Engineer: The target is a DUF1840 domain-containing protein from Burkholderiaceae. The site spans strands, helices and loops, with both hydrophobic and charged side chains.

The target sequence: MIHQFQTKNAAPVIMLDDLTHRIFNAIGRPFENQGIFLPEQIPGYIERLQAAINAEQNSATSSSASDDDDQSAGLSPLGRRAYPFLELLRRAQESQEPVIWGT

The starting nanobody: QLQLQESGPGLVKPSETLSLTCTVSGGSVSNSNYAWGWIRQPPGKGLEWIGHIYSSGRTRYNPSLENRVTISVDTSKNQFSLKLSSVTAADTAVYYCARIPLEPDPGHEAFVRGQGTLVTVSS

Folding the sequences together gives this model.
């Protein structure tokens, strides 16, 4: 199942169930098939999502530094997959607009 | 079961005030777990958030509309309302009311939206 998230003045972000649930778990919000992030909630969600990305990235970097010389150190799978959604949240924060989905 | 129903005039003259009411049944506008909001969709455009009100009476409005918008709650009638002043043709849209969870739980029907009502601004 795919989910489309939108805010005014930005391109919508489309995500599959697995990434959607992972992001919602990271921000501490139960997922529903429709909903809204109110403008006042968005800064906290950005902080939580960024913190989850940083935590995964630090763990991956430490593991990579121990185990190999590969150039992918410092980039987390969550960070790469969630970047478009994080940008949507940042644009919504800038515009003081909600993020809406399931309409 | 919770239901939201928009009501009000479908036709409003330019420069006048658009006034809509949302009647809540199967729940209470006084429930502090929710905010109560208004959203609109102009013809051929995306959804636009207008604003929302908390059970305390505190409001938050879209900055582009805030000087023209008033949202209020009538707990005795279990209703909340929208007034949008000084309307123009650009305010023609389908208007929706909504119940918005503040702390969503793993549960049922946390976000609920009305059917919508078309309001046309025309002479």
């Amino acid at each position: 199942m795919i989910h489309q998230f939108q805010t005014k003045n930005a391109a919508p972000v489309i995500m599959l169930d697995d990434l959607t649930h992972r992001i919602f778990n990271a921000i501490g919000r139960p997922f529903e098939n429709q909903g809204i992030f109110l403008p006042e909630q968005i800064p906290g969600y950005i902080e939580r999502l960024q913190a989850a990305i940083n935590a995964e990235q630090n763990s991956a970097t430490s593991s990579s530094a121990s185990d190999d010389d590969d150039q992918s150190a410092g980039l987390s799978p969550l960070g790469r997959r969630a970047y478009p959604f994080l940008e949507l949240l940042r644009r919504a924060q800038e515009s003081q607009e909600p993020v809406i989905w399931g309409t | 079961q919770l239901q939201l129903q928009e009501s009000g005039p479908g036709l409003v003259k330019p420069s006048e005030t658009l006034s809509l009411t949302c009647t809540v049944s199967g729940g209470s506008v006084s429930n502090s777990n929710y905010a109560w909001g208004w959203i609109r969709q102009p013809p051929g455009k995306g959804l636009e958030w207008i604003g929302h009100i908390y059970s305390s009476g505190r409001t938050r409005y879209n900055p582009s509309l805030e000087n023209r918008v008033t949202i209020s709650v009538d707990t005795s009638k279990n209703q909340f309302s929208l007034k949008l002043s000084s309307v123009t043709a650009a305010d023609t849209a389908v208007y929706y009311c909504a119940r918005i969870p503040l702390e969503p739980d793993p549960g049922h029907e946390a976000f609920v939206r009305g059917q919508g009502t078309l309001v046309t601004v025309s002479s």

Analyst: Every structure and binding effect here comes from computation, not measurement. Numbering runs sequentially along each chain, with no antibody scheme, and residues are the binder's unless assigned to the target.

Engineer: What do A35F, D105M and F111M do together? A35 in CDR1 grazes target L38. In CDR3, D105 grazes target P30, and F111 rests on target Q34, G35 and I36.

Analyst: Predicted binding is greatly reduced. No reliable pose emerges, so there are no new contacts to interpret and no single mutation to blame.

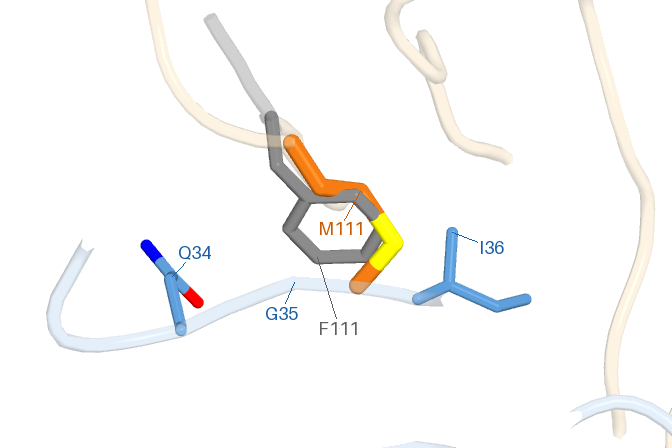
F111M, overlaid on the earlier pose, by target Q34, G35 and I36, with the old side chain gray, the new orange and target residues blue. In every panel, a dashed line is a polar contact in that particular model; the text goes by what most predictions agree on, which may be fewer bonds.

Engineer: And D105E alone, at that light contact with target P30?

Analyst: The calculation favors it, and this variant becomes the incumbent, the best so far. Glutamate keeps the charge and adds reach, but still only brushes target P30, so the contacts don't explain the gain.

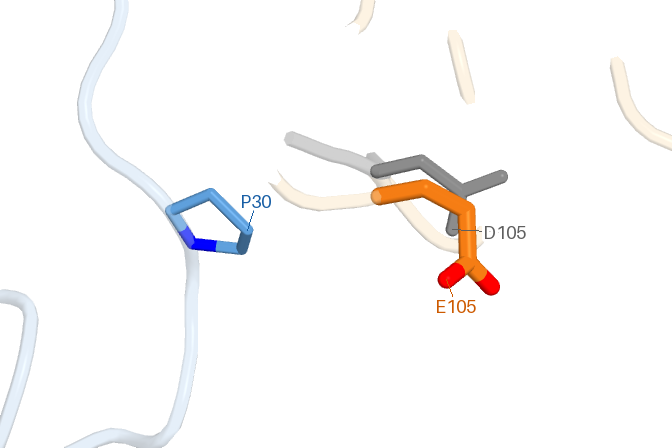
D105E beside target P30.

Engineer: Consider H52I, I100S and E105V. H52 in CDR2 lies against target L38 and hydrogen-bonds to target E40, I100 in CDR3 covers target I36 and L38, and E105 skims target P30.

Analyst: The predicted effect is strongly negative. I52 still meets target L38 but cannot make the hydrogen bond, and S100 hardly reaches the hydrophobic pair. Other contacts shift, with N62 losing its bond to target E97. Lost packing and lost hydrogen bonds probably both contribute.

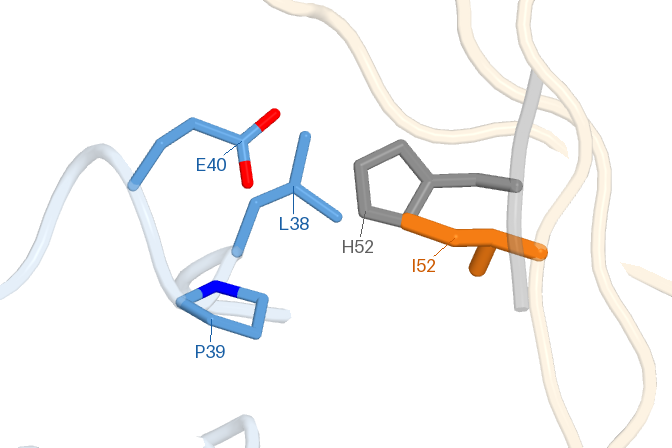
H52I with target L38, P39 and E40.

Engineer: What about A35D, where alanine just reaches target L38?

Analyst: It is predicted to impair binding severely. The aspartate sits close to target E40, so repulsion between two acids is the likely cause.

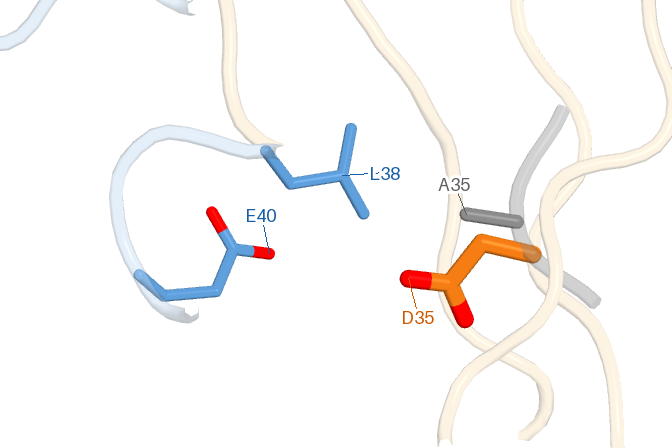
A35D near target L38 and E40.

Engineer: Y54K and R60N both change CDR2. In the incumbent, Y54 hydrogen-bonds to target E40 and R60 leans on it.

Analyst: Predicted binding is essentially unchanged, so the incumbent stays. K54 forms a salt bridge to target E40 and N60 a hydrogen bond, suggesting that this acid accepts different polar partners.

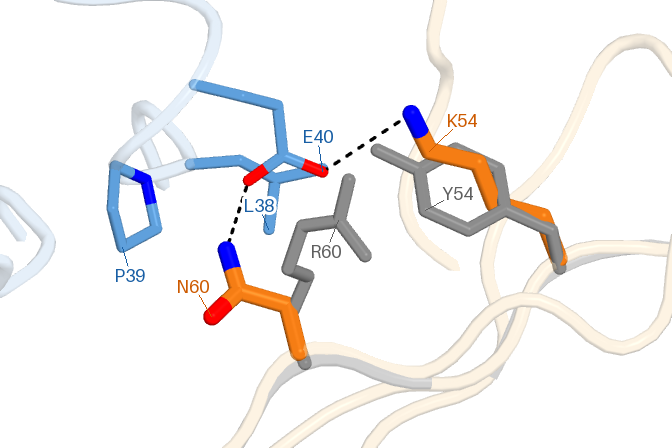
R60N and Y54K around target L38, P39 and E40.

Engineer: How about N31S with H108D? N31 in CDR1 has no lasting target contact, and H108 in CDR3 only brushes target E32.

Analyst: Predicted binding is improved, and both mutations carry forward. S31 makes no lasting contact either, and D108 remains at the fringe of target E32, so neither offers an obvious reason.

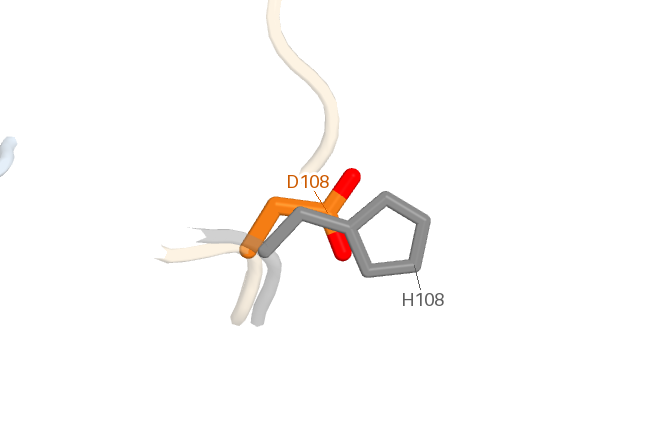
H108D, with no target residue near enough to draw.

Engineer: And T59P, at a CDR2 threonine without a consistent target contact?

Analyst: The predicted effect is about neutral, and the mutation is not kept. Proline doesn't engage the target either, and the backbone apparently tolerates its ring.

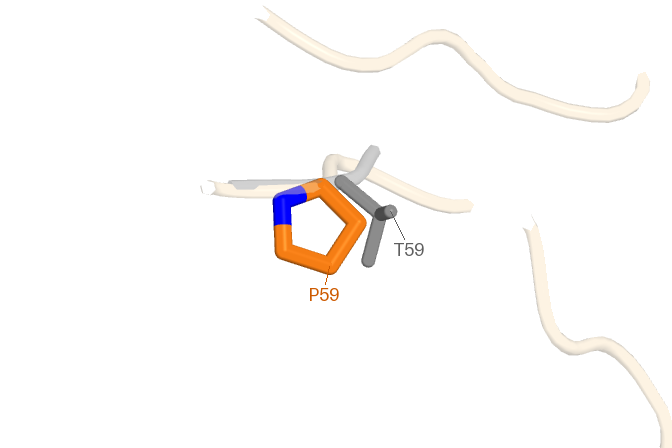
T59P, with no target residue in drawing range.

Engineer: What happens with D108H, which puts histidine back where aspartate grazes target E32?

Analyst: It is computed to be unfavorable. H108 has no steady contact, and a hydrogen bond from the F111 backbone to target E32 disappears. With S31 held constant, this isolates a preference for aspartate in this setting, perhaps through its influence on loop shape.

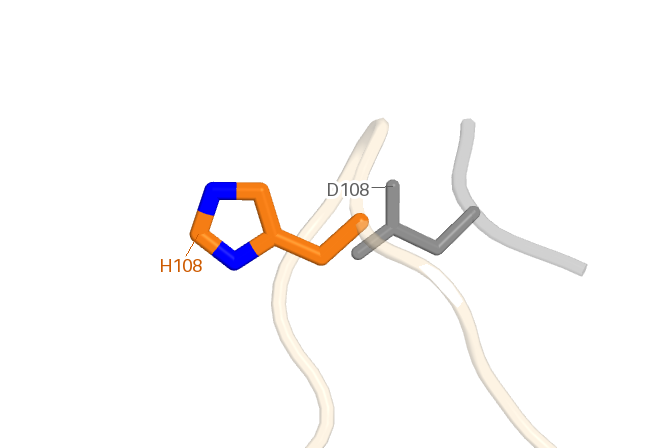
D108H, with no target residue close enough to show.

Engineer: Take R60H. The arginine now lies against target E40, forms a salt bridge with it and hydrogen-bonds to target Q96.

Analyst: Predicted binding stays about level, and R60 is retained. Histidine still leans on target E40 but makes neither polar link, while L47 loses its packing against target I100, and P104 against target P30. The contacts don't show why this costs so little.

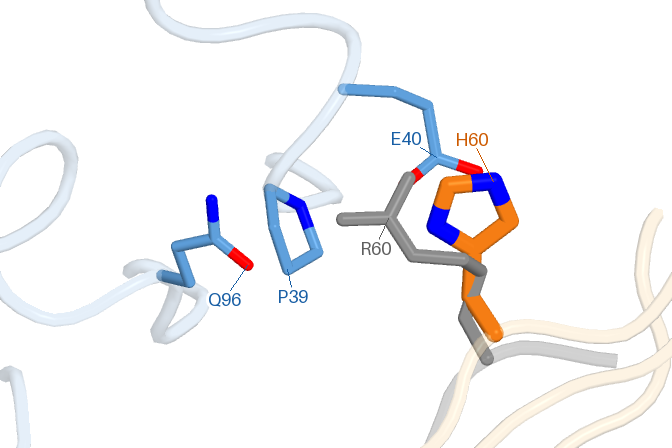
R60H among target P39, E40 and Q96.

Engineer: What of P101H, L102Y and P104D in CDR3? P101 lightly touches target R29, E32 and Q41, the L102 backbone hydrogen-bonds to target Q41, and P104 sits on target R29 and P30.

Analyst: The calculation strongly disfavors the set. H101 brushes only target Q41, and Y102 keeps the backbone bond. D104 trades the proline's packing for a hydrogen bond to target Y45 and a salt bridge to target R48, and F111 loses its backbone bond to target E32. Replacing two prolines may unsettle the loop more than the new links repay.

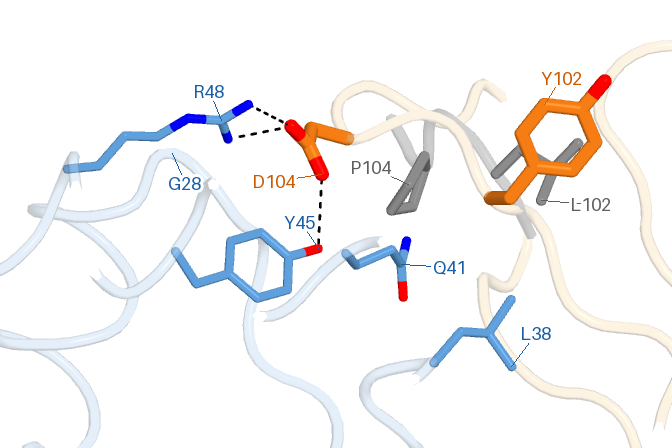
P104D and L102Y by target Q41, Y45 and R48, with the old binder overlaid on the new pose.

Engineer: And P101A, D108H and E109Y? P101 has those same light contacts, while D108 and E109 each skim target E32.

Analyst: Together they are predicted to improve binding, giving a new incumbent. A101 grazes target Q41, and H108 and Y109 graze target E32. P104 no longer rests on target P30, and the F111 backbone bond is lost. Since D108H alone is unfavorable, the gain probably involves the other two mutations, perhaps by removing an acid near target E32 or letting the loop settle differently.

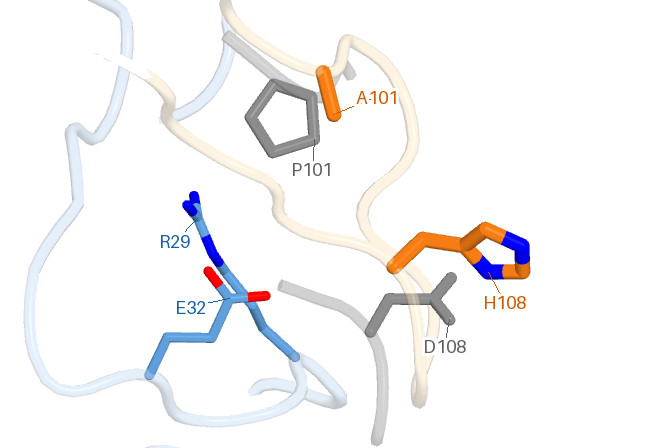
P101A and D108H with target R29 and E32.

Engineer: How does I100L with A101H fare? I100 covers target I36 and L38, and A101 just reaches target Q41.

Analyst: Predicted binding is sharply reduced. L100 holds target L38 but loses target I36, although H101 gains a backbone hydrogen bond to target Q41 and R60 meets target P39. Leucine's branching may fit poorly, or histidine may be too bulky at 101.

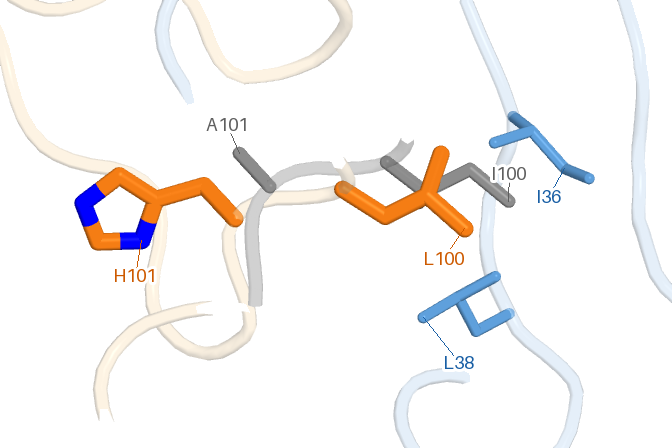
I100L and A101H beside target I36 and L38.

Engineer: Consider E103Y, P104Y and Y109D. E103 has no stable contact, P104 rests on target R29, and Y109 brushes target E32.

Analyst: This variant is computed to be very unfavorable. Y103 stays unengaged, while Y104 lies on target R29 and P30 and hydrogen-bonds to target R29, Q41 and Y45. However, L102 loses its bond to target Q41, P106 leaves target P30, and D109 sits near the like charge of target E32. Repulsion and loop displacement plausibly outweigh the added contacts.

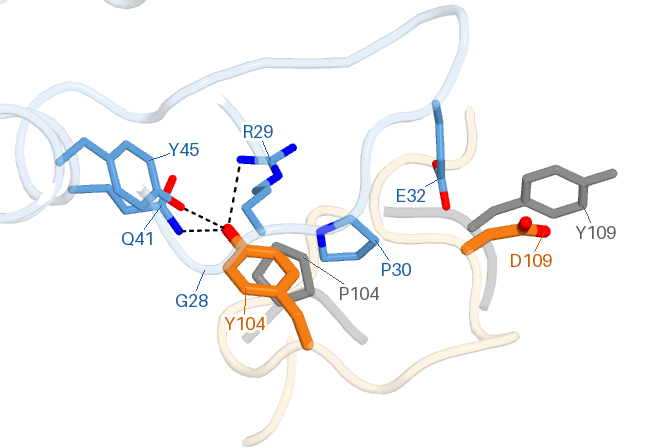
P104Y and Y109D among target R29, P30, E32, Q41 and Y45.

Engineer: What about I100P, over target I36 and L38, with Y109G at the edge of target E32?

Analyst: The predicted effect is large and negative. Both new residues keep the same neighbors, so the contacts give no explanation. Proline's constraint or glycine's flexibility might disturb CDR3.

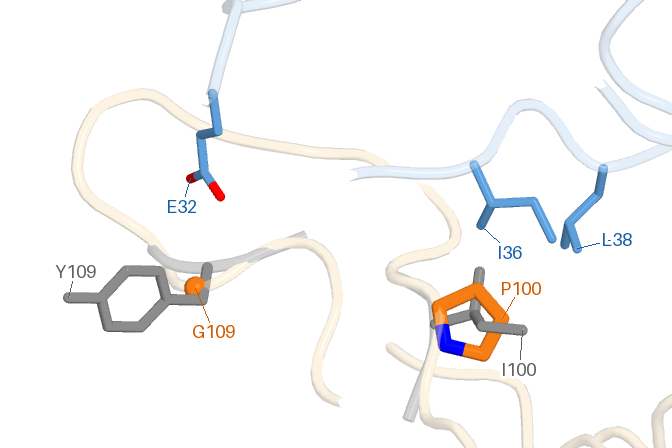
I100P and Y109G with target E32, I36 and L38.

Engineer: And H52Y, E105W and F111L? H52 engages target L38 and E40, E105 grazes target P30, and F111 spans target Q34, G35 and I36.

Analyst: They are predicted to impair binding greatly. The variant has no dependable pose, so crowding at 52 or loss of the ring at 111 remain only guesses.

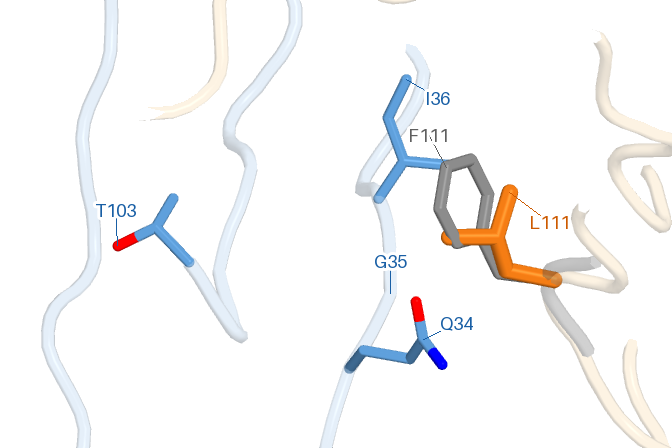
F111L by target Q34, G35, I36 and T103.

Engineer: What does F111W do alone, on that stretch from target Q34 to I36?

Analyst: Predicted binding is reduced. Tryptophan covers the same three residues, so the larger ring finds no new partner and may fit less neatly.

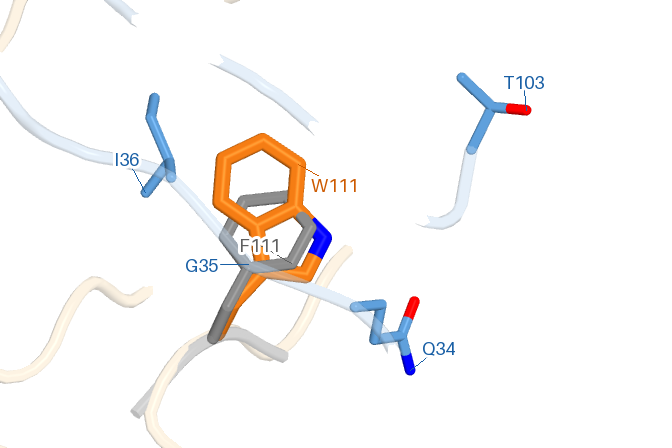
F111W by target Q34, G35, I36 and T103.

Engineer: Take I100Y, P106Y and Y109K. I100 sits on target I36 and L38, P106 on target P30, and Y109 lightly touches target E32.

Analyst: The calculation disfavors the combination. Each replacement keeps its predecessor's partners, leaving the cause unclear, though tyrosine may be too large at 100 or 106.

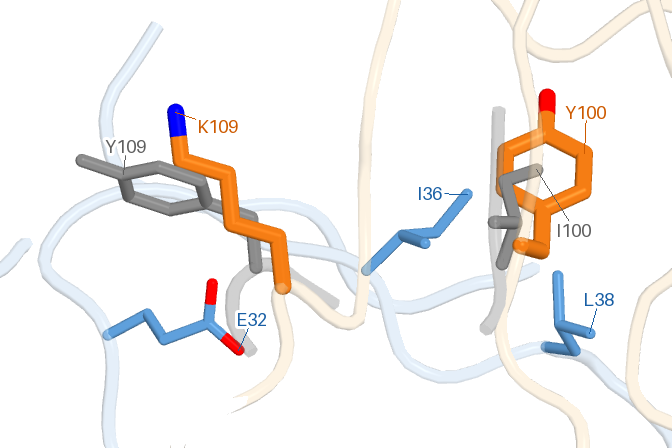
I100Y and Y109K near target E32, I36 and L38.

Engineer: And A110G, where the alanine's backbone hydrogen-bonds to target E32?

Analyst: Predicted binding is practically unchanged, and alanine stays. Glycine keeps the bond, presumably because it needs no side chain, and P104 regains its contact with target P30.

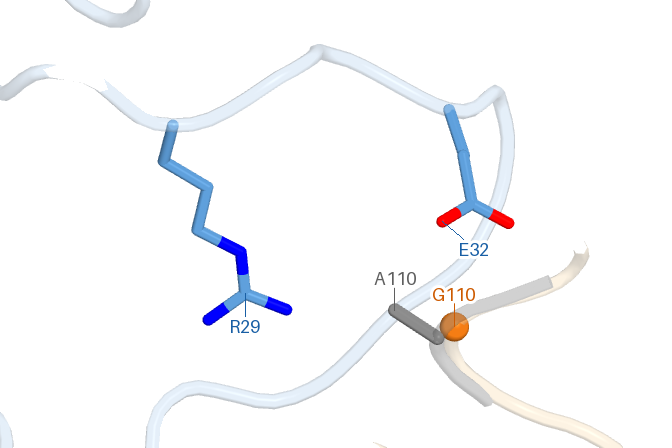
A110G with target R29 and E32.

Engineer: Which variant ranks highest overall?

Analyst: The one carrying N31S, P101A, D105E and E109Y, with position 108 back at histidine. Its predicted binding is much improved over the start, and its interface is modelled with confidence.

Its sequence: QLQLQESGPGLVKPSETLSLTCTVSGGSVSSSNYAWGWIRQPPGKGLEWIGHIYSSGRTRYNPSLENRVTISVDTSKNQFSLKLSSVTAADTAVYYCARIALEPEPGHYAFVRGQGTLVTVSS

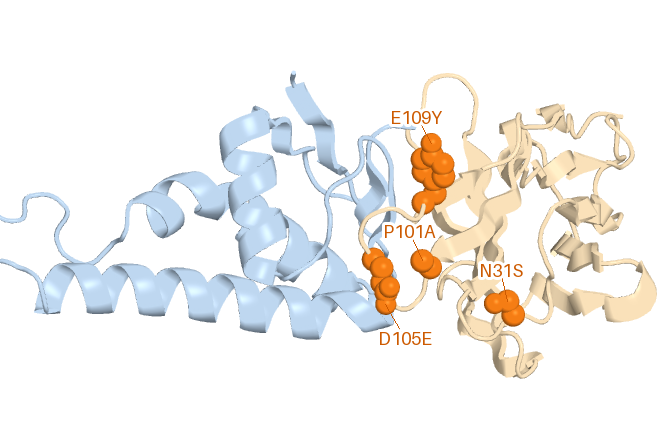
The whole final complex, with the target pale blue, the binder pale orange and side chains that differ from the start as orange spheres.

Engineer: So what does this target want from a binder?

Analyst: The predictions favor a closely fitted hydrophobic center, with isoleucine at 100 over target I36 and L38, and phenylalanine at 111 over target Q34 to I36. Every variant altering either ranks lower, although only F111W isolates one of them.

Beside that center, they favor polar partners for target E40 at 52, 54 and 60. Positions 54 and 60 tolerate the polar alternatives tried, while H52 is replaced only within unfavorable combinations. The framework contributes too: L47 lies on target I100 and T103, W49 on target P39 and P98, E48 and S64 bond to target K8, and N62 to target E97.

In CDR3, the favored design has backbone bonds from 102 to target Q41 and from 110 to target E32, prolines at 104 and 106 against target R29 and P30, and glutamate rather than aspartate at 105. The predictions argue against aspartate at 35 near target E40 and, less certainly, an acid at 109 near target E32. They also disfavor enlarging the ring at 111, or adding polar contacts at the loop tip at the expense of those it already makes.